# Antibody Fv design against a Pseudomonas type III secretion protein

Target, a type III secretion protein from Pseudomonas: MKLSNEQQDVLQLLAWLHLQCAKPERARVLLEVLLRADPLHRGGCRAAVVVALELGDWAGAERQCLALREAGESRPALWLCLSQAQQMAGRLEQAQASYAEYQRRKARP

Starting Fv, with heavy (HC) and light (LC) chains each numbered sequentially: VH: QVQLQQSGPRLVRPSQTLSLTCAISGDSSSSSSGFYSWIRQSPSRGLEWLGRTDLLLPTVNKYAVSVESRITVNPDTSRNQFTLQLNSVTPEDTALYYCARTGDGEDSGLVFDYWGQGTLVTVSS VL: QSALTQPASVSGSPGQSITISCTGTSSDVERYFGVHWYQQHPDKAPKVLLYEDSKRPSGVSSRFSGSKSGNTASLTISGLQAEDQADYHCQSLGSNARIVFGGGTKLTVL

Folding the sequences together gives this model.
Amino acid sequence: MKLSNEQQDVLQLLAWLHLQCAKPERARVLLEVLLRADPLHRGGCRAAVVVALELGDWAGAERQCLALREAGESRPALWLCLSQAQQMAGRLEQAQASYAEYQRRKARP
Amino acid sequence: QVQLQQSGPRLVRPSQTLSLTCAISGDSSSSSSGFYSWIRQSPSRGLEWLGRTDLLLPTVNKYAVSVESRITVNPDTSRNQFTLQLNSVTPEDTALYYCARTGDGEDSGLVFDYWGQGTLVTVSS
Amino acid sequence: QSALTQPASVSGSPGQSITISCTGTSSDVERYFGVHWYQQHPDKAPKVLLYEDSKRPSGVSSRFSGSKSGNTASLTISGLQAEDQADYHCQSLGSNARIVFGGGTKLTVL
Repeated sequence: MKLSNEQQDVLQLLAWLHLQCAKPERARVLLEVLLRADPLHRGGCRAAVVVALELGDWAGAERQCLALREAGESRPALWLCLSQAQQMAGRLEQAQASYAEYQRRKARP
Repeated sequence: QVQLQQSGPRLVRPSQTLSLTCAISGDSSSSSSGFYSWIRQSPSRGLEWLGRTDLLLPTVNKYAVSVESRITVNPDTSRNQFTLQLNSVTPEDTALYYCARTGDGEDSGLVFDYWGQGTLVTVSS
Repeated sequence: QSALTQPASVSGSPGQSITISCTGTSSDVERYFGVHWYQQHPDKAPKVLLYEDSKRPSGVSSRFSGSKSGNTASLTISGLQAEDQADYHCQSLGSNARIVFGGGTKLTVL
């Protein structure tokens, strides 16, 4: 499916608003449409990480963090969210490695 | 500063596997996460990106469509290096092969700011 | 094959301004990180000239500038000098997070 840039921007905005209104399941539906059109849409992937974490979908949160990284995301928050998803899924050694990377990137000038 | 060191020229026969290694060094030589790529250049083509690995997250490796069935890029963090394997080479794979790293900052935008010196690879009988 | 189209060659005389174009799709040029430019002298690795359409790294002359209109990014070199004779490459992030380079432009200083 092909969406214009304006349509993608609207979907991202609406998904973000639903998250602000404590409606992560409605946000997820909108993000599924957005990410089918552009699976590496960084704003969409960022919102999808938050949705997955709020819904307790730890595997989904990890998938979205990896999609963010695949799309070139370098922000420290990526590594924090990845660590959280891994910890909640019981992968503590991986979570520790991800958290260490978060700390290293946060400390950069 | 990061430095990327490649070995000297290679001669490879058709149908064999090309293997190249890129050593990573510099003031912050204990590299963790980062995107490291292989890029080649031939006289008949410009630069051609082949693939990348993330040293911490190799599951996000990405490859060019033209080679994705034949290529593997692997980190080797214990030796502070990464490798290229390209299977079933043909003379069309003859090129100068570069390893390269994208910048580490939020604003780098996947720009290649560190390059190795290049390794000339000739595929010939 | 390249998804970014550059002219194969351009030329100019010392002191003139020249422009090298790089044309792709909206997602290659507008949507993600924009376009990066590299200068490559003979027998050397490419060097970053501009990134994200128009940003200059430290140490790159202000004679090099970038702009973008629609699906076309442009590199402009003002005050052309002999040492500007080189190959110039554009690059972006393409579909499915795959890196795309243009075909390259050979600049000749007359």

All structures and binding changes here are computed predictions, not measurements.

## CDR-H1, CDR-H3 and CDR-L1

The first variant is HC S33F/D104W. HC S33 lightly contacts target R69, W79, E101, R104 and R105, while HC D104 salt-bridges target R105 and hydrogen-bonds through its backbone to R108. Carrying these mutations, the Fv is predicted to be a far weaker binder than the start, which remains the working design. The model cannot place the variant reliably. Added bulk or the lost acid may be responsible.

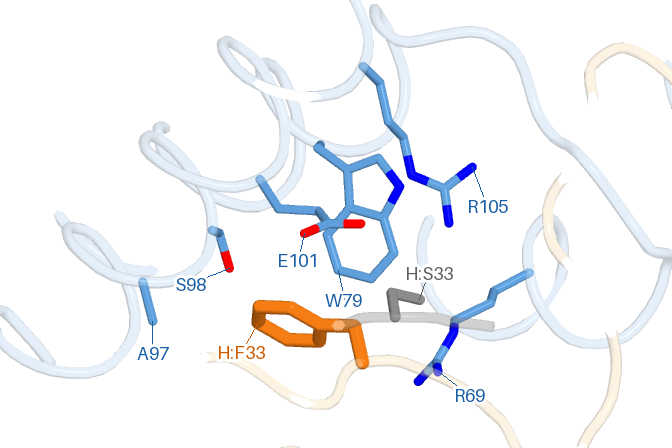
HC S33F near target R69, W79, E101 and R105, with the old side chain gray, the new one orange and target residues blue. In every panel, a dashed line is a polar contact in that particular model; the text follows the consensus of the predictions, so the two can differ.

In LC R31Y/P57A, the outgoing arginine rests against target N5, hydrogen-bonds to Q8 and H41, and pairs with D9. The proline has no lasting contact. For predicted binding, the pair is about neutral, and it is not kept. Neither new residue engages the target steadily. The pose shifts, and new contacts, including a salt bridge from HC R52 to target E70, may offset the losses.

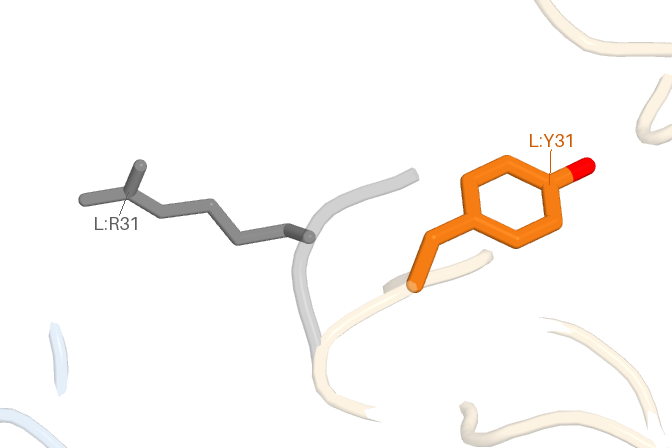
LC R31Y, with the old binder laid onto the new pose.

HC E106D with LC Y32W shortens an acid that skims target S74 and R75 and replaces a tyrosine hydrogen-bonded to target D38. According to the structural model, this decreases binding. LC W32 lies against target L40 instead, while HC D106 stays peripheral. Losing the tyrosine's hydrogen bond may outweigh the salt bridges HC D107 gains with target R42 and R46.

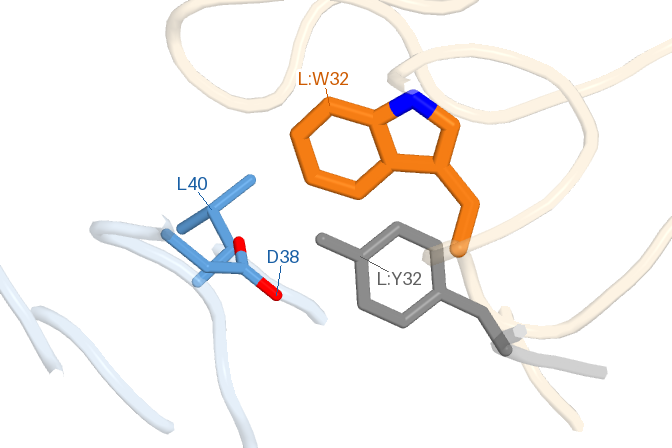
LC Y32W beside target D38 and L40.

HC E106D is next paired with LC E30R, which replaces a glutamate that only grazes target N5. The predicted binding verdict is favorable, and both mutations enter the working design. LC R30 forms a salt bridge with target D38 and leans on L40, while HC D106 still just skims target S74 and R75. Supplying a positive partner for target D38 is the likeliest explanation, though neither mutation is tested alone.

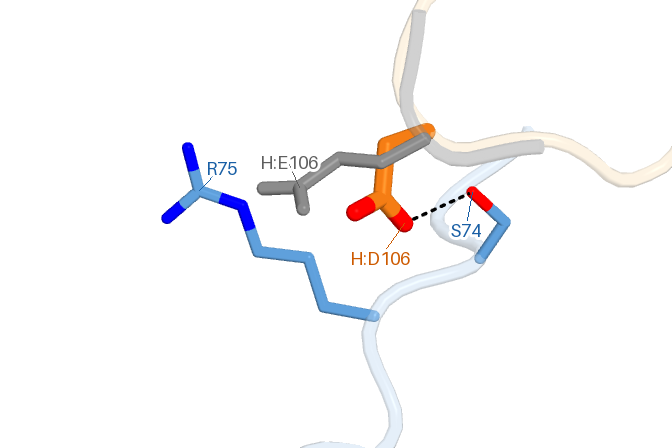
HC E106D beside target S74 and R75.

LC R31L/Y32Q changes both partners of target D9. At this stage LC R31 salt-bridges it and touches target N5, while LC Y32 hydrogen-bonds to it and to target H41. Against the working design, the pair is predicted to leave a far poorer binder. The leucine makes no steady contact and the glutamine hardly reaches target D38, suggesting that abandoning this polar patch is costly.

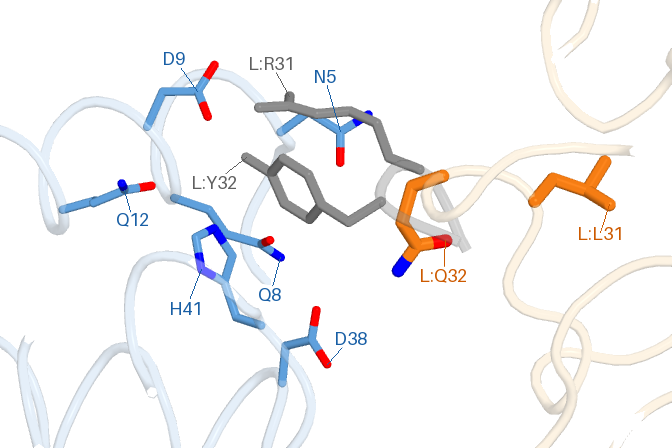
LC R31L/Y32Q with target N5, D9, D38 and H41.

HC D106E with LC Y32R restores the longer acid near target S74 and R75 and removes the tyrosine bonded to target D9 and H41. With these mutations, the Fv is expected to be a weaker binder than the working design. HC E106 settles against target R75, and LC R32 salt-bridges target D38. That acid already has a partner in LC R30, so another arginine may not repay the lost tyrosine contacts.

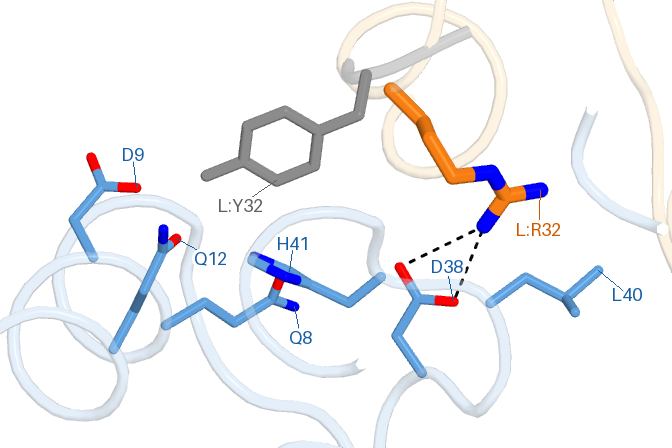
LC Y32R among target D9, D38, L40 and H41.

## The HC loops around target R69 and E70

HC S30I/F35I replaces a serine with no steady contact and a phenylalanine lying against target R69. For modelled binding, the pair is beneficial, and it is carried forward. HC I35 keeps the contact with target R69, HC I30 brushes target R108, and HC D54 now nestles against target R69 as well as salt-bridging it. A smaller side chain at HC 35 may let this cluster fit more closely, although HC S30I could also contribute.

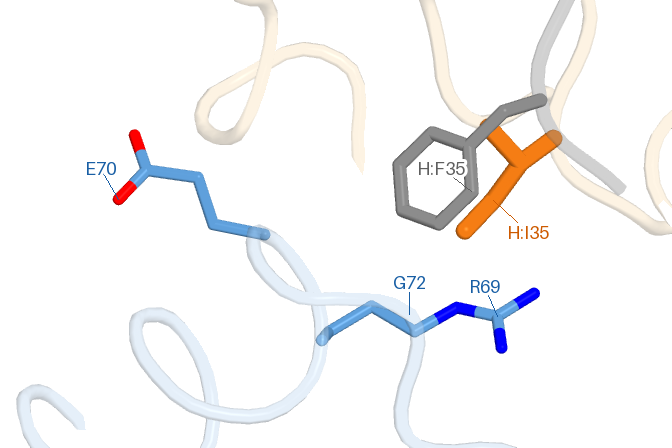
HC F35I with target R69, E70 and G72.

In HC S32G/L110E, the original serine grazes target R104 and the leucine covers target A71 and G72. According to the model, the mutations sharply decrease binding. The glycine loses contact, and HC E110 forms a salt bridge with target R42 in place of the leucine's packing. A charged group is probably a poor substitute on this small, uncharged surface, and glycine may also loosen CDR-H1.

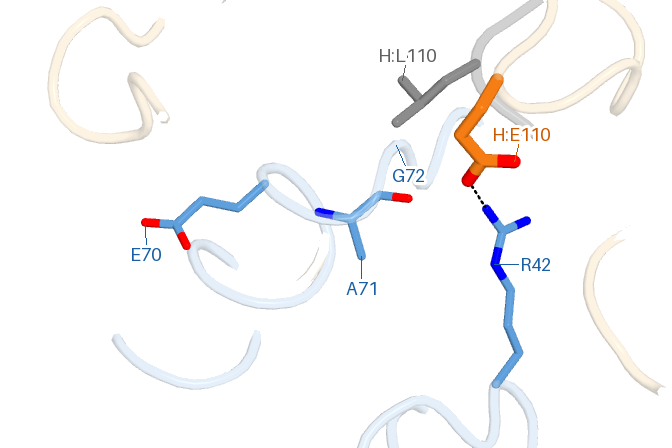
HC L110E with target R42, A71 and G72.

HC R52Y/V60R alters an arginine hydrogen-bonded to the backbone of target E70 and a valine seated against target L66 and E70. The computed binding verdict is strongly unfavorable. No dependable pose emerges, so contacts cannot explain the result. Arginine may simply be too large for the valine's place, despite the nearby acid.

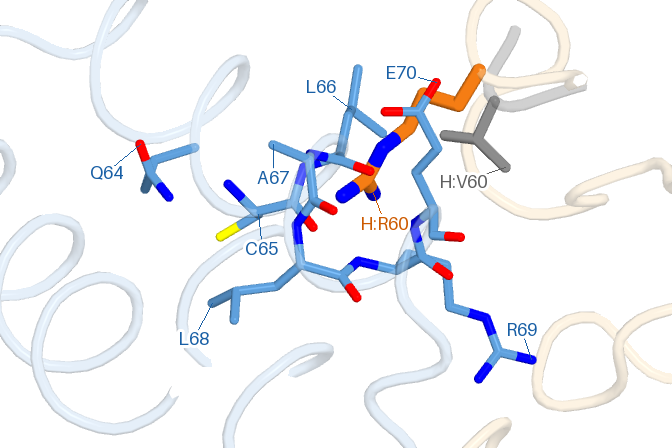
HC V60R laid onto the earlier design's pose, with target L66, R69 and E70.

HC V60Q with LC Y32K changes the same valine and the tyrosine, which now engages target H41 and, through its backbone, R42. Relative to the working design, this is predicted to give a poorer binder. HC Q60 scarcely meets target L66 and E70. LC K32 salt-bridges target D9 and stays against H41, but LC R30 slips off target L40 and HC R52 loses its hydrogen bond. These losses plausibly outweigh the new charge pair.

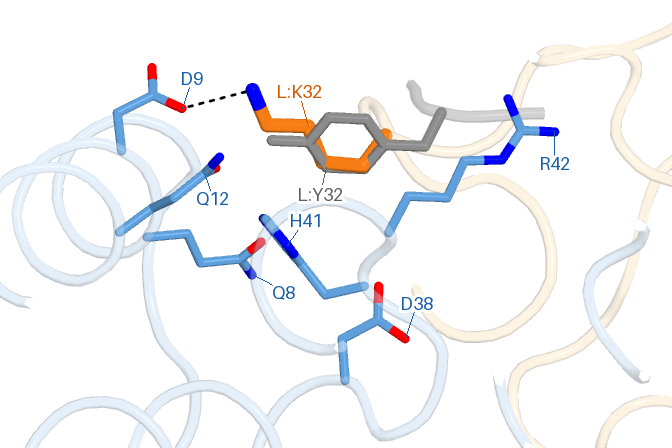
LC Y32K with target D9, D38, H41 and R42.

HC I35L with LC Y32R reshapes the side chain against target R69 and again replaces the tyrosine at target H41 and R42. Carrying both, the Fv is predicted to be a weaker binder than the working design. HC L35 still touches target R69, but LC R32 finds no steady partner, and its neighbors lose contacts with target L40 and N5. The damage appears to lie mainly on the LC side.

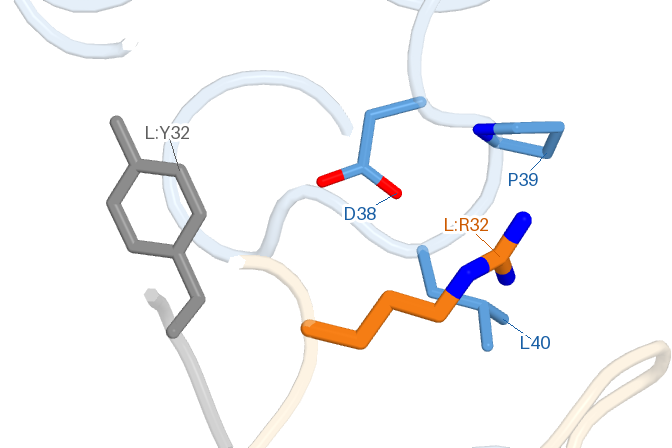
LC Y32R near target D38, P39 and L40, with the old binder laid onto the new pose.

HC S33R/D54W replaces a serine now hydrogen-bonded to target E101 and the aspartate paired with target R69. For predicted binding, this is highly detrimental. The model settles on no reliable complex. Removing an acid while adding bulk and positive charge probably suits this arginine-rich surface badly.

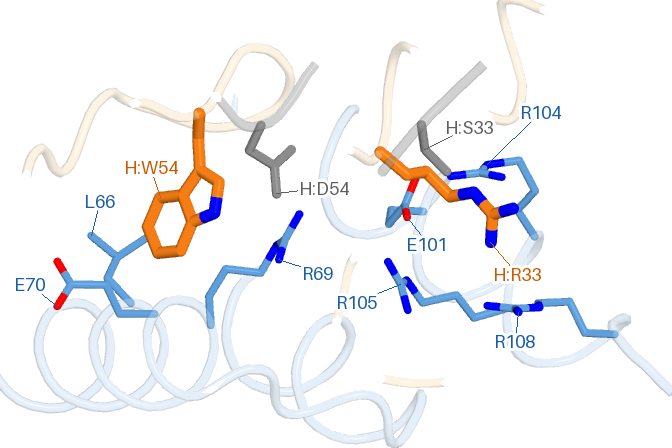
HC S33R/D54W with target R69, E101, R104, R105 and R108.

HC D54E/D106I lengthens the acid paired with target R69 and makes the residue skimming target S74 and R75 hydrophobic. In the structural model, this decreases binding. HC E54 keeps the salt bridge and the HC I106 backbone bonds to target S74, but HC S33 loses target E101 and HC L57 loses target L82. The longer acid may displace its neighbors, or the charge at HC 106 may matter.

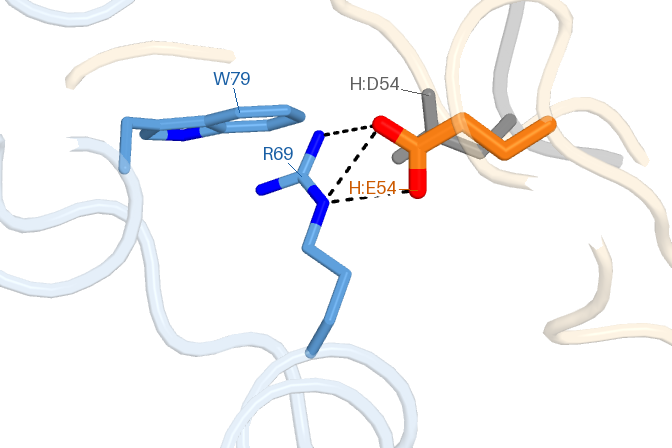
HC D54E beside target R69 and W79.

## CDR-L1 at target D38 to R42, and CDR-H2

HC T59S with LC Y32D trims a threonine at the edge of target L66 and replaces the tyrosine at target H41 and R42. The modelled binding verdict is favorable, and both join the working design. HC S59 remains marginal. LC D32 sits against target R42, with hydrogen bonds involving each residue's backbone. A short acid seems to fit this loop well enough to tolerate nearby target D38, though the serine's share is unresolved.

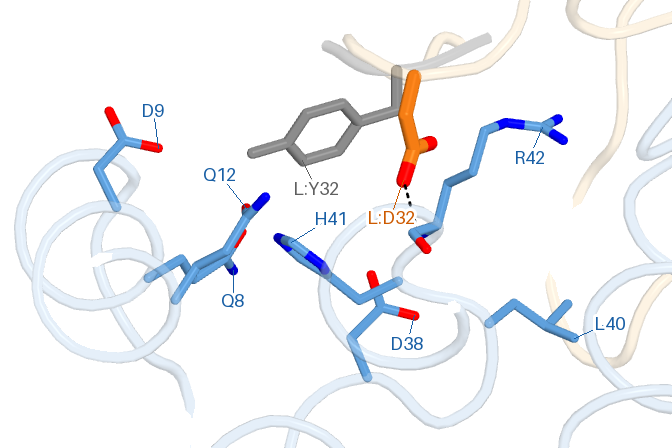
LC Y32D with target D38, L40, H41 and R42.

LC R30G/D32Y removes the arginine holding target D38 and L40 and returns the aspartate at target R42 to tyrosine. Against the working design, it is predicted to leave a much poorer binder. LC G30 makes no lasting contact, LC Y32 lies along target L40 to R42 without hydrogen bonds, and LC R31 switches from target D9 to D38. The loop's polar network probably matters more than the added aromatic surface.

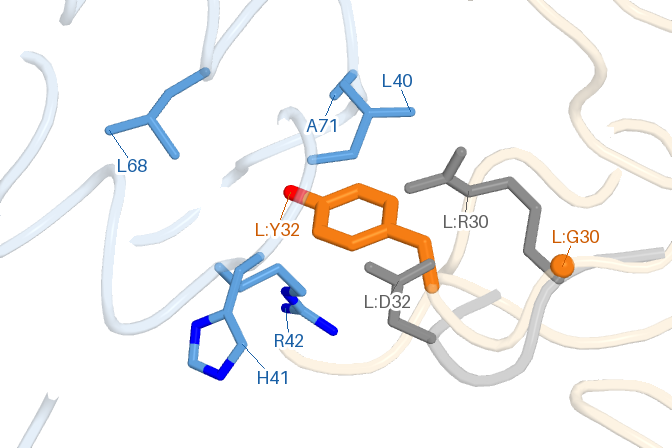
LC R30G/D32Y near target L40, H41 and R42, with the old binder laid onto the new pose.

LC R31Y/D32G replaces the arginine at target N5 and D9 and the aspartate at target R42. With this pair, the Fv is expected to be a far weaker binder than the working design. LC Y31 touches target K2, LC G32 disengages, and LC R30 loses its salt bridge to target D38. Since LC R31Y is tolerated in an earlier variant, the glycine may be the larger problem, but the background differs.

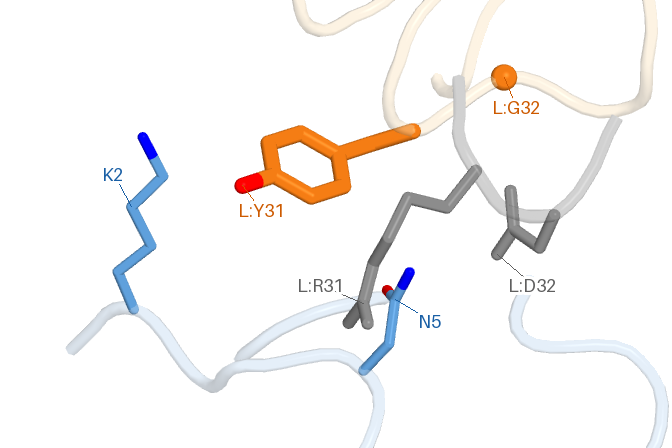
LC R31Y/D32G near target K2 and N5, with the old binder laid onto the new pose.

HC R52K with LC S26P changes an arginine that now only grazes target E70 and a serine without a steady partner. For predicted binding, the pair is about neutral, and the working design stands. HC K52 hydrogen-bonds to the backbone of target E70, while LC P26 stays clear. The new bond may balance lost contacts with target R108 and L40.

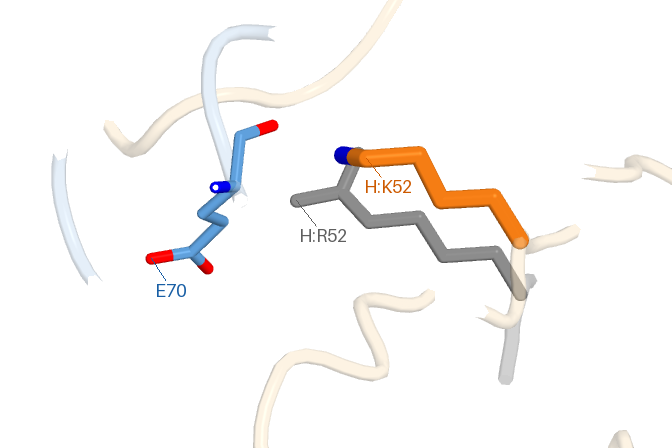
HC R52K beside target E70.

## The whole interface

The best design carries HC S30I/F35I/T59S/E106D and LC E30R/Y32D. It is predicted to bind far better than the start, with a confidently modelled interface.

Final sequence: VH: QVQLQQSGPRLVRPSQTLSLTCAISGDSSISSSGIYSWIRQSPSRGLEWLGRTDLLLPSVNKYAVSVESRITVNPDTSRNQFTLQLNSVTPEDTALYYCARTGDGDDSGLVFDYWGQGTLVTVSS VL: QSALTQPASVSGSPGQSITISCTGTSSDVRRDFGVHWYQQHPDKAPKVLLYEDSKRPSGVSSRFSGSKSGNTASLTISGLQAEDQADYHCQSLGSNARIVFGGGTKLTVL

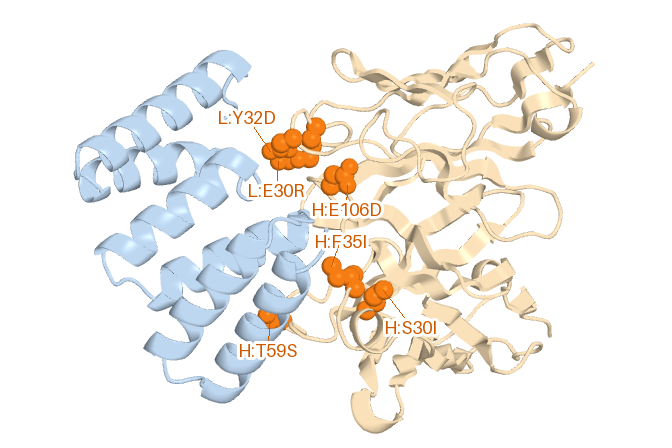
The final complex, with the target pale blue, the binder pale orange and side chains that differ from the start as orange spheres.

The predictions favor HC acids facing the target's arginines: HC D54 at target R69, HC D104 at R69, R105 and R108, and HC D107 at R46 and R75. Beside them they favor aliphatic side chains, with HC I35, L56, L57 and V60 covering the target surface around L66, R69 and W79, and HC L110 and LC L93 meeting target A71. A small polar residue at HC 33 suits target E101.

In CDR-L1, they favor arginines at LC 30 and 31 for target D38 and D9, followed by aspartate at LC 32 against target R42. Tyrosine is serviceable at LC 32, whereas variants with tryptophan, glutamine, arginine, lysine or glycine there all fare worse.

Because every variant pairs mutations, these preferences are inferences. The predictions argue against bulky residues at HC 33, 54 and 104, long polar or charged ones at HC 60 and 110, glycine at LC 30 or 32, and giving up established packing or hydrogen bonds for a new salt bridge.